The binder in this study covers a mostly helical face of a UPF0033 domain-containing protein from Archaeoglobus. A proline, a tyrosine and several aliphatic side chains form a hydrophobic patch there, bordered by lysines and by the start of the target's chain. The binder is a nanobody, with three variable loops, CDR1, CDR2 and CDR3.

Target sequence: MELKLIERGDFHELDCRNMVCPYPVIITKLAMQKVDRLEVLTNNPPSVRDIEKIAEKEGWRVEKRRDGEVWRIRIWR

Starting nanobody: QVQLVESGGGLVQAGGSLRLSCAASGSTSNTILMGWYRQAPGKQRELVATIFNFGMTDYADSVKGRFTISRDNAKNTVYLQMNSLKPEDTAVYYCRHDIYERGDLDDYWGQGTQVTVSS

Predicted starting complex, target first:
């Protein structure tokens, strides 16, 4: 079992759907060590807040959008 | 307060092995992720290996197949078995624990242990 990052244009995609706290935010922290442009997918609303907080703490830019029950959170530096 | 203490570093010949250990002191019942990072002189700290409380692992490409991370949840201790060591592995190795409590995820770091691999 390993961290899976998929290149999607300029961003790497990290799929955290069907995960609950704290796994989406901790996996996002790991991915931020490997790439500079990340899009995180989550259908867990508390994880959206957690990811925004850690990105801001680390000085990364944050943009999010919602598509139904799925949030797509783009973070980059 | 949570304190992390690394051990097992030292000087070793290329091709050799070392085993790092890191134990947490204090109450840490919710340690979700444990890991090892390293920093060589003049370089940024980089991820070496991580392990989740349910056993999922992740490794830097440069160490895959040579290093093995493991954890003992009862002792709140993480280990790094380093085999086939190369001079490029020379760095200070830092232990990290991520603890989740009451909606907050906090990371804790050790002071570091020097690993030096001679050719």
């Amino acid at each position: 079992m390993e961290l899976k990052l998929i290149e999607r244009g300029d961003f790497h995609e990290l799929d955290c759907r069907n995960m609950v706290c704290p796994y989406p935010v901790i996996i996002t922290k790991l991915a931020m060590q490997k790439v500079d442009r990340l899009e995180v997918l989550t259908n867990n609303p508390p994880s959206v807040r957690d990811i925004e907080k850690i990105a801001e703490k680390e000085g990364w830019r944050v943009e999010k959008r919602r598509d139904g029950e799925v949030w797509r959170i783009r973070i980059w530096r | 307060q949570v304190q992390l203490v690394e051990s097992g570093g030292g000087l070793v010949q290329a091709g050799g092995s070392l085993r790092l250990s890191c134990a947490a002191s204090g109450s840490t019942s919710n340690t979700i992720l444990m890991g090892w990072y390293r920093q060589a002189p003049g370089k940024q700290r980089e991820l070496v290996a991580t392990i989740f409380n349910f056993g999922m692992t992740d490794y830097a490409d440069s160490v895959k197949g040579r290093f093995t991370i493991s954890r003992d949840n009862a002792k709140n201790t993480v280990y790094l078995q380093m085999n086939s060591l190369k001079p490029e592995d020379t760095a200070v190795y830092y232990c990290r624990h991520d603890i989740y409590e009451r909606g907050d995820l906090d990371d804790y770091w050790g002071q570091g242990t020097q690993v030096t691999v001679s050719s």

Residues are numbered sequentially along each chain, without an antibody numbering scheme. All structures here are modelled, and every effect on binding is computed from them rather than measured. Each design alters the running best, initially the starting nanobody, and is compared with it. Substituted residues are always the binder's, and the residues they touch are the target's.

## Design 1: positions 52 and 100

The substitutions are phenylalanine 52 to tryptophan in CDR2 and tyrosine 100 to phenylalanine in CDR3. Phe52 rests on the target's Ile26, Ile27 and Leu30, and Tyr100 on Pro22. The design is predicted to bind worse and is dropped. The model cannot place it reliably, so any explanation is tentative: tryptophan may crowd the helix, or the tyrosine hydroxyl may matter.

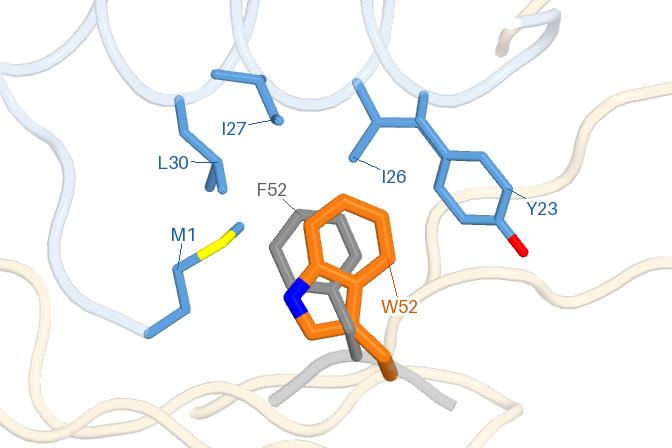
Phenylalanine 52 to tryptophan, with the old side chain gray, the new one orange, and the target's Tyr23, Ile26, Ile27 and Leu30 blue. Only one of the repeated predictions is pictured each time, with dashes for its possible hydrogen bonds; the description keeps to bonds found in a majority of the models.

## Design 2: positions 33 and 103

Here leucine 33 goes to isoleucine in CDR1, and glycine 103 to isoleucine in CDR3. Leu33 lies against the target's Ile26, while Gly103 grazes Asp50. The pair is predicted to be damaging and is set aside. No dependable structure emerges, though a branched side chain in place of glycine could restrict the loop.

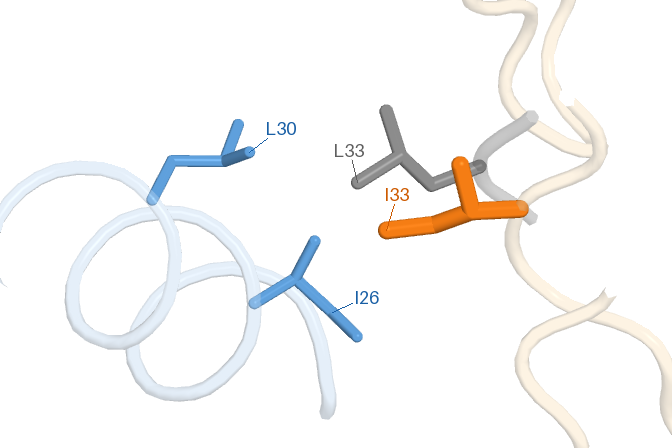
Leucine 33 to isoleucine, with the target's Ile26 and Leu30.

## Design 3: positions 57 and 105

This design takes threonine 57 to serine in CDR2 and leucine 105 to isoleucine in CDR3. Thr57 brushes the target's Met1 and Glu2, and Leu105 leans on Ile26. The substitutions are predicted to be tolerated, with no clear gain, and are not kept. Ser57 forms a backbone hydrogen bond with Met1, and Ile105 touches Pro22, Val25 and Ile26. Both swaps preserve the chemistry, which may be why little changes.

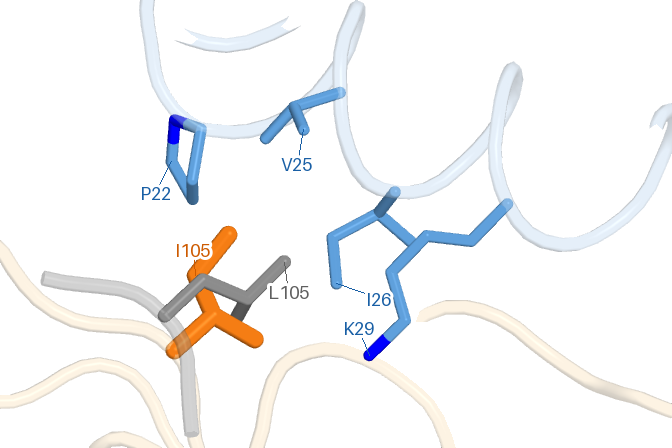
Leucine 105 to isoleucine, with the target's Pro22, Val25, Ile26 and Lys29.

## Design 4: positions 52 and 59

In CDR2, phenylalanine 52 changes to isoleucine and tyrosine 59 to phenylalanine. Phe52 covers the target's Ile26, Ile27 and Leu30, whereas Tyr59 only just reaches Lys34. The pair is predicted to be harmless but no better, so the running best stands. Ile52 shifts to Tyr23, and Phe59 makes no lasting contact. The binder's Met56 picks up Ile27 and its Leu105 picks up Val25, perhaps compensating for the lost ring.

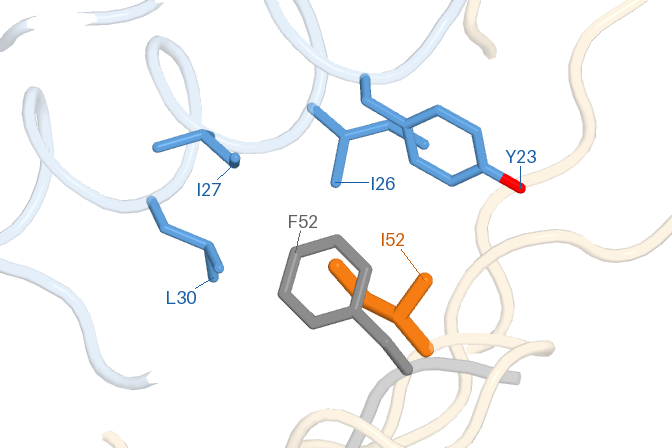
Phenylalanine 52 to isoleucine, with the target's Tyr23, Ile26, Ile27 and Leu30.

## Design 5: positions 54 and 100

The next substitutions are phenylalanine 54 to lysine in CDR2 and tyrosine 100 to lysine. Phe54 sits against the target's Met1 and Tyr23, and Tyr100 against Pro22. By the model, this design is less likely to bind, and it is discarded. Its placement is uncertain, but flexible, charged chains are plausibly poor substitutes for rings on a hydrophobic surface.

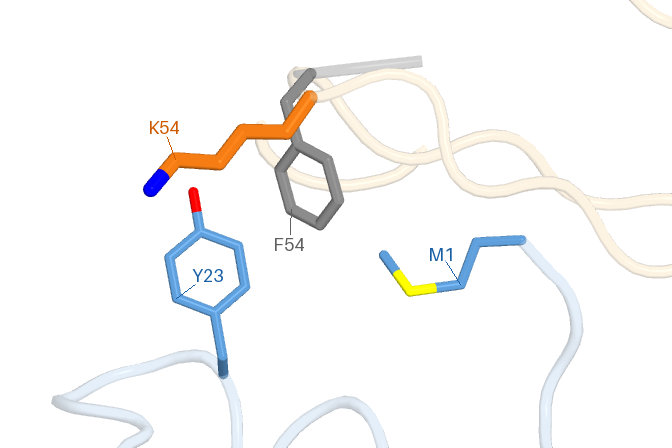
Phenylalanine 54 to lysine, with the target's Met1 and Tyr23.

## Design 6: positions 32 and 98

This time isoleucine 32 goes to threonine in CDR1, and aspartate 98 to glutamate in CDR3. Ile32 nestles among the target's Pro22, Tyr23 and Ile26, and Asp98 forms a salt bridge with Lys29. The combination is computed to be unfavorable and is left behind. No reliable pose results. Threonine may be too small and polar for its site, or glutamate too long.

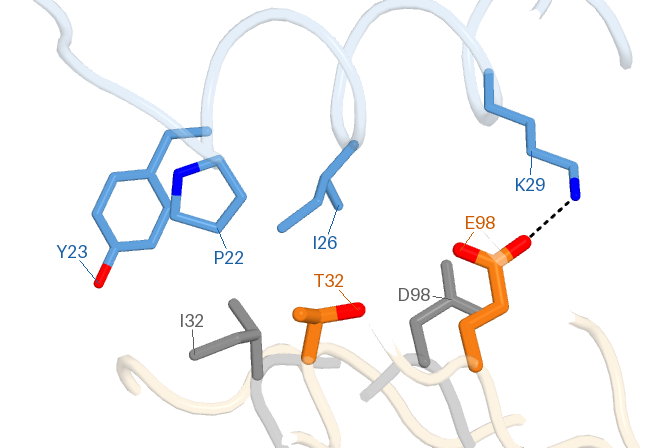
Isoleucine 32 to threonine and aspartate 98 to glutamate, with the target's Pro22, Tyr23, Ile26 and Lys29.

## Design 7: positions 32 and 54

The changes are isoleucine 32 to leucine and phenylalanine 54 to tyrosine. Both old residues touch the target's Tyr23, with Ile32 also on Pro22 and Ile26, and Phe54 on Met1. Binding is predicted to be worse, so neither is kept. The model finds no trustworthy arrangement. Since both swaps are conservative, at least one site may demand a precise shape.

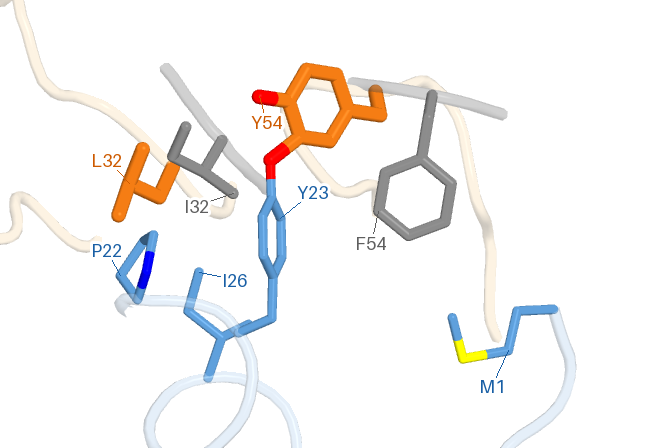
Isoleucine 32 to leucine and phenylalanine 54 to tyrosine, with the target's Met1, Pro22, Tyr23 and Ile26.

## Design 8: positions 54 and 100

Now phenylalanine 54 to tyrosine is paired with tyrosine 100 to leucine. The original rings contact the target's Met1 and Tyr23, and its Pro22, respectively. This pairing is predicted to be harmful and is dropped, again without a dependable structure. The added hydroxyl at 54 is common to this design and the previous one, which makes it a suspect, though it is never tested alone.

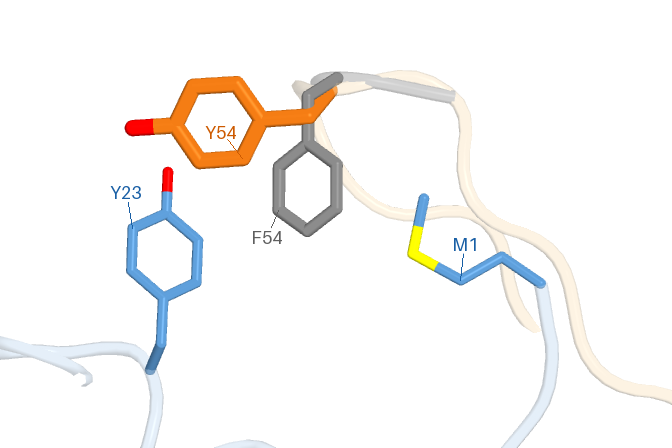
Phenylalanine 54 to tyrosine, laid onto the earlier design's pose, with the target's Met1 and Tyr23.

## Design 9: positions 53 and 98

This design takes asparagine 53 to aspartate in CDR2 and aspartate 98 to glycine. Asn53 hydrogen-bonds to the target's Tyr23, and Asp98 pairs with Lys29. It is predicted to bind better and becomes the running best.

Asp53 keeps the hydrogen bond and also presses against Tyr23, while Gly98 has no stable contact. The binder's Thr57 gains a backbone hydrogen bond with Leu3, its Asp58 settles against Leu3 and Lys34, and its Arg96 no longer sits near the like-charged Lys29. A carboxylate is a good acceptor for a tyrosine hydroxyl, which may help offset the lost salt bridge, but the credit cannot be divided.

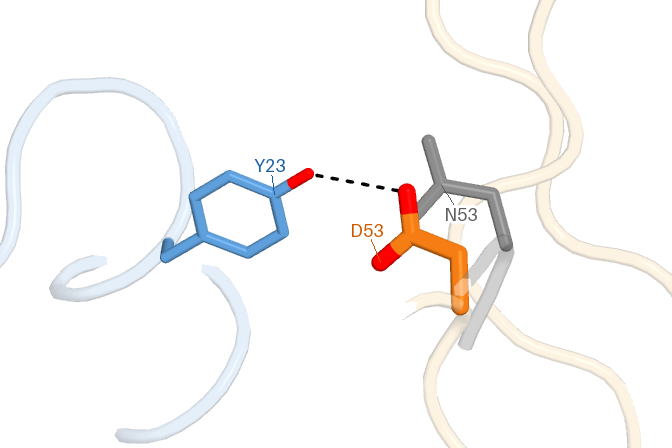
Asparagine 53 to aspartate, with the target's Tyr23.

## Design 10: positions 52 and 57

The substitutions are phenylalanine 52 to proline and threonine 57 to valine. Phe52 lies on the target's Ile26, Ile27 and Leu30, and Thr57 now hydrogen-bonds to the backbone of Met1 and Leu3. The design is far less likely to bind, by the model, and is discarded. Its pose is unresolved. Proline may distort CDR2, and valine lacks threonine's hydrogen-bonding hydroxyl.

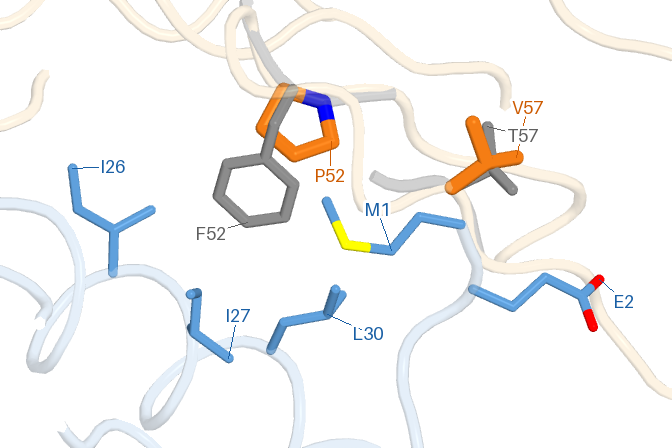
Phenylalanine 52 to proline and threonine 57 to valine, laid onto the earlier design's pose, with the target's Met1, Glu2, Ile26, Ile27 and Leu30.

## Design 11: positions 55 and 59

Within CDR2, glycine 55 goes to serine and tyrosine 59 to phenylalanine. Gly55 skims the target's Met1, and Tyr59 skims Glu2 and Lys34. The pair is computed to be unfavorable and is not kept. No convincing complex is modelled. Because Phe59 was tolerated in design 4, suspicion leans toward serine, which may hinder a turn that glycine makes easily.

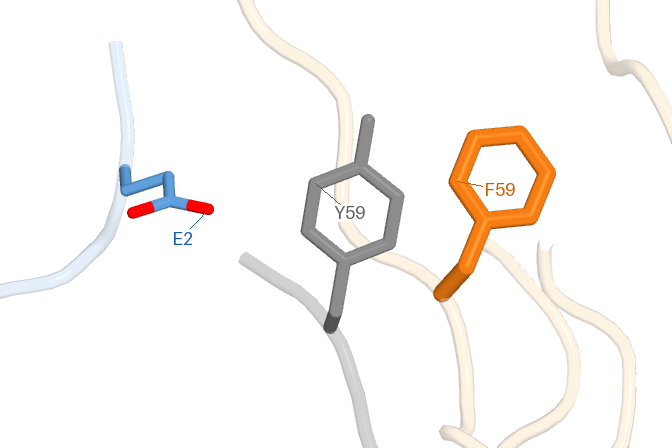
Tyrosine 59 to phenylalanine, with the target's Glu2.

## Design 12: positions 31, 98 and 99

This design combines threonine 31 to isoleucine in CDR1 with glycine 98 to aspartate and isoleucine 99 to glutamate in CDR3. None of the old residues touches the target consistently. The set is predicted to be advantageous and becomes the running best.

The new residues make no consistent contact either. Elsewhere, the binder's Tyr37 gains contact with Gln33 and its Met56 with Glu2, while its Asp58 leaves Leu30 and its Arg96 returns near Lys29. These contacts do not explain the result, though added negative charge might suit the lysine-rich surface.

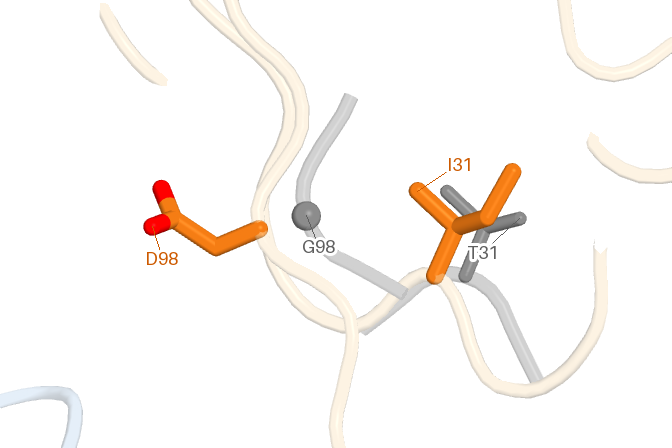
Glycine 98 to aspartate and threonine 31 to isoleucine, with no target residue close enough to draw.

## Design 13: positions 52 and 58

Here phenylalanine 52 changes to isoleucine, and aspartate 58 to tryptophan in CDR2. Phe52 covers the target's Ile26, Ile27 and Leu30, while Asp58 touches Leu3 and forms a salt bridge with Lys34. The design is predicted to bind worse and is set aside.

Ile52 contacts Tyr23, Ile26 and Ile27, and Trp58 spreads over Leu3, Leu5, Leu30, Ala31 and Lys34. The salt bridge disappears, and the binder's Phe54 and Met56 lose Met1 and Glu2, respectively. Ile52 was tolerated earlier, so tryptophan is the likelier cause: its broad contact may not repay those losses.

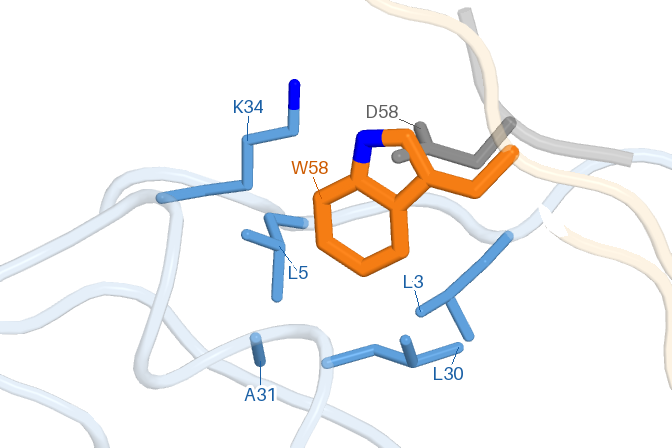
Aspartate 58 to tryptophan, with the target's Leu3, Leu5, Leu30, Ala31 and Lys34.

## Design 14: positions 56 and 105

The changes are methionine 56 to lysine in CDR2 and leucine 105 to alanine. Met56 lies across the target's Met1, Glu2, Leu3 and Ile27, and Leu105 rests on Ile26. This design is predicted to bind far better and takes over as the running best.

Lys56 touches only Met1, and Ala105 touches Val25. The binder's Phe52 trades Ile26 and Leu30 for Tyr23, its Leu33 gains Leu30, its Asp98 reaches Ile26, and its Thr57 loses the backbone bond with Met1. The binder appears to reseat itself. Less bulk at 105 may let CDR3 approach the helix, and lysine may suit the exposed edge, but neither is tested separately.

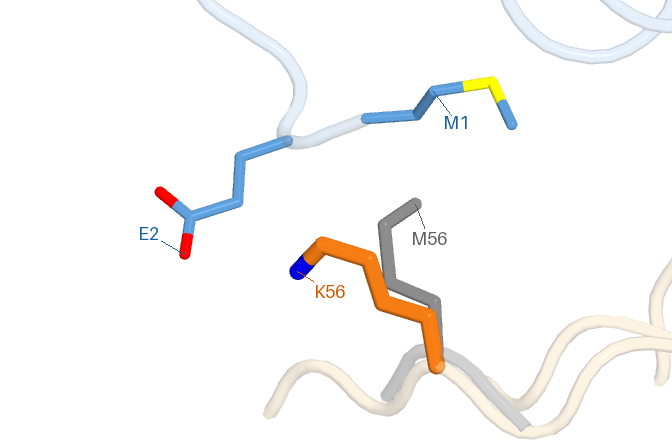
Methionine 56 to lysine, with the old binder laid onto the new pose and the target's Met1 and Glu2.

## Design 15: positions 54 and 98

This design takes phenylalanine 54 to isoleucine and aspartate 98 to glycine. Phe54 lies on the target's Tyr23, while Asp98 now touches Ile26 and forms a salt bridge with Lys29. The pair is predicted to be very damaging and is dropped. No reliable pose is found. Gly98 was compatible with a gain in design 9, so either losing the ring is responsible or Asp98 matters more in the new arrangement.

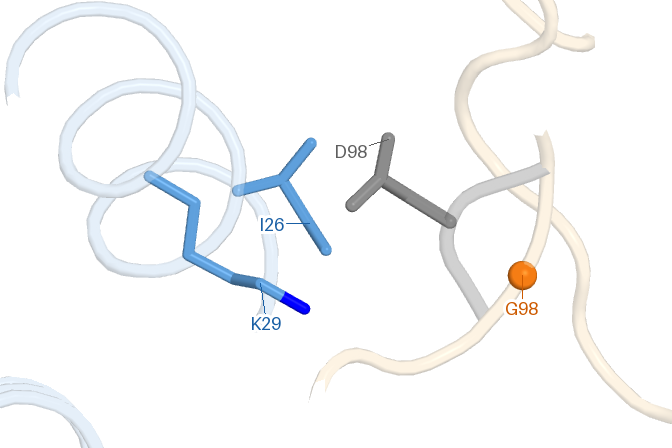
Aspartate 98 to glycine, laid onto the earlier design's pose, with the target's Ile26 and Lys29.

## Design 16: positions 32, 98 and 105

The substitutions are isoleucine 32 to histidine, aspartate 98 to isoleucine and alanine 105 to methionine. Ile32 contacts the target's Pro22, Tyr23 and Ile26, Asp98 contacts Ile26 and Lys29, and Ala105 contacts Val25. The set is computed to be strongly unfavorable and is not kept.

His32 retains the same neighbors, Ile98 keeps Ile26 but cannot form the salt bridge, and Met105 reaches Val25, Ile26, Lys29 and Ile54. Packing is lost between the binder's Tyr37 and Gln33, its Phe52 and Ile27, and its Asp53 and Tyr23. The extra bulk may unseat the binder, although the polar histidine or the lost charge could also be responsible.

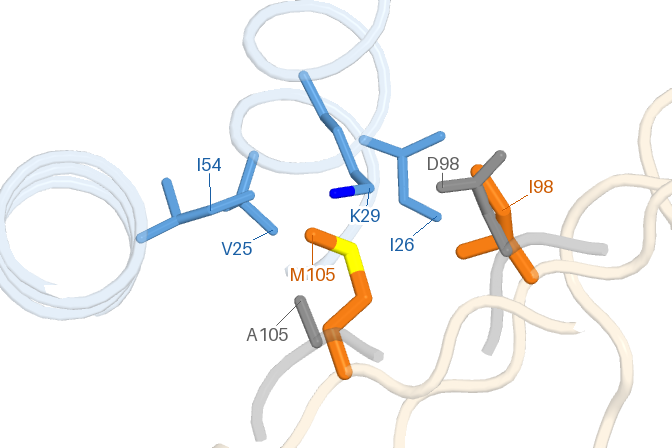
Alanine 105 to methionine and aspartate 98 to isoleucine, with the target's Val25, Ile26, Lys29 and Ile54.

## Design 17: positions 32 and 53

Here isoleucine 32 goes to valine and aspartate 53 to arginine. Ile32 sits among the target's Pro22, Tyr23 and Ile26, and Asp53 touches and hydrogen-bonds to Tyr23. By the model, the design is much less likely to bind, and it is discarded. Its placement is uncertain. Valine may underfill its site, and arginine replaces a compact hydrogen-bond acceptor with a long, positive donor.

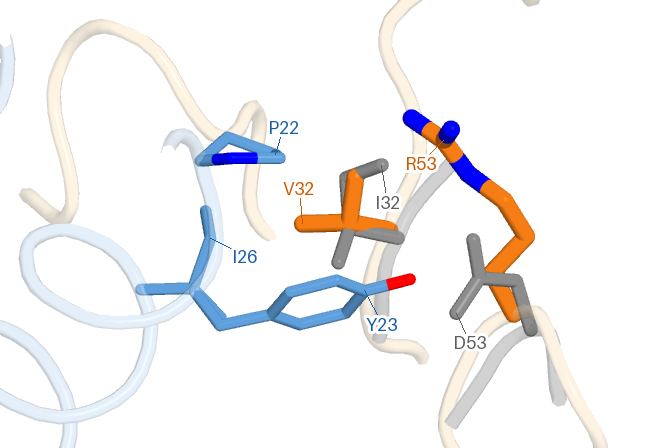
Aspartate 53 to arginine and isoleucine 32 to valine, laid onto the earlier design's pose, with the target's Pro22, Tyr23 and Ile26.

## What the target wants

The best overall is design 14, which has a confidently modelled interface and is predicted to bind far better than the start. It carries Ile31, Asp53, Lys56, Glu99 and Ala105, with Asp98 restored.

Final nanobody: QVQLVESGGGLVQAGGSLRLSCAASGSTSNIILMGWYRQAPGKQRELVATIFDFGKTDYADSVKGRFTISRDNAKNTVYLQMNSLKPEDTAVYYCRHDEYERGDADDYWGQGTQVTVSS

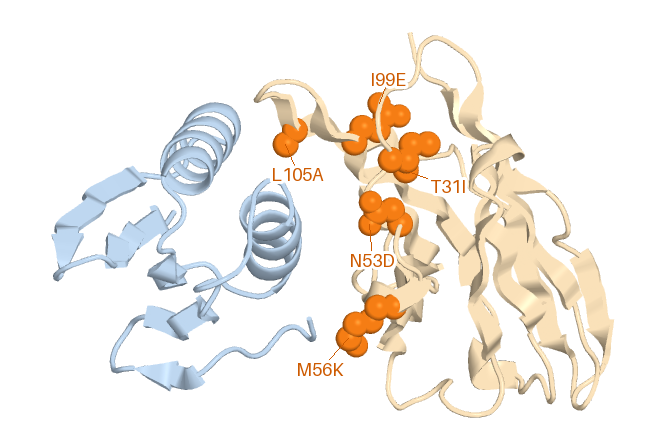
The whole final complex, with the target pale blue, the binder pale orange, and side chains that differ from the start as orange spheres.

The predictions favor closely fitted hydrophobic side chains over the target's Pro22, Tyr23, Val25, Ile26, Ile27 and Leu30. The binder supplies Ile32, Leu33, Phe52, Phe54 and Tyr100, whose hydroxyl can also reach the target's Asp50. Every design replacing Ile32, Phe54 or Tyr100 is predicted to bind worse, though always with another substitution present. Position 52 can accept isoleucine in some settings.

Around this core, the predictions favor a short acceptor at binder position 53 for the target's Tyr23, and alanine at 105 together with lysine at 56. Acidic CDR3 residues meet the target's lysines: Asp98 and Asp107 pair with Lys29, Asp104 with Lys53, and Asp106 with Lys57. Of these aspartates only Asp98 is varied, and its value seems to depend on context.

The predictions argue against proline at binder position 52, arginine at 53, replacing Gly55 or Gly103, and adding bulk at 58 or 105 simply to touch more of the target. Since the substitutions come in groups, each of these cautions remains an inference.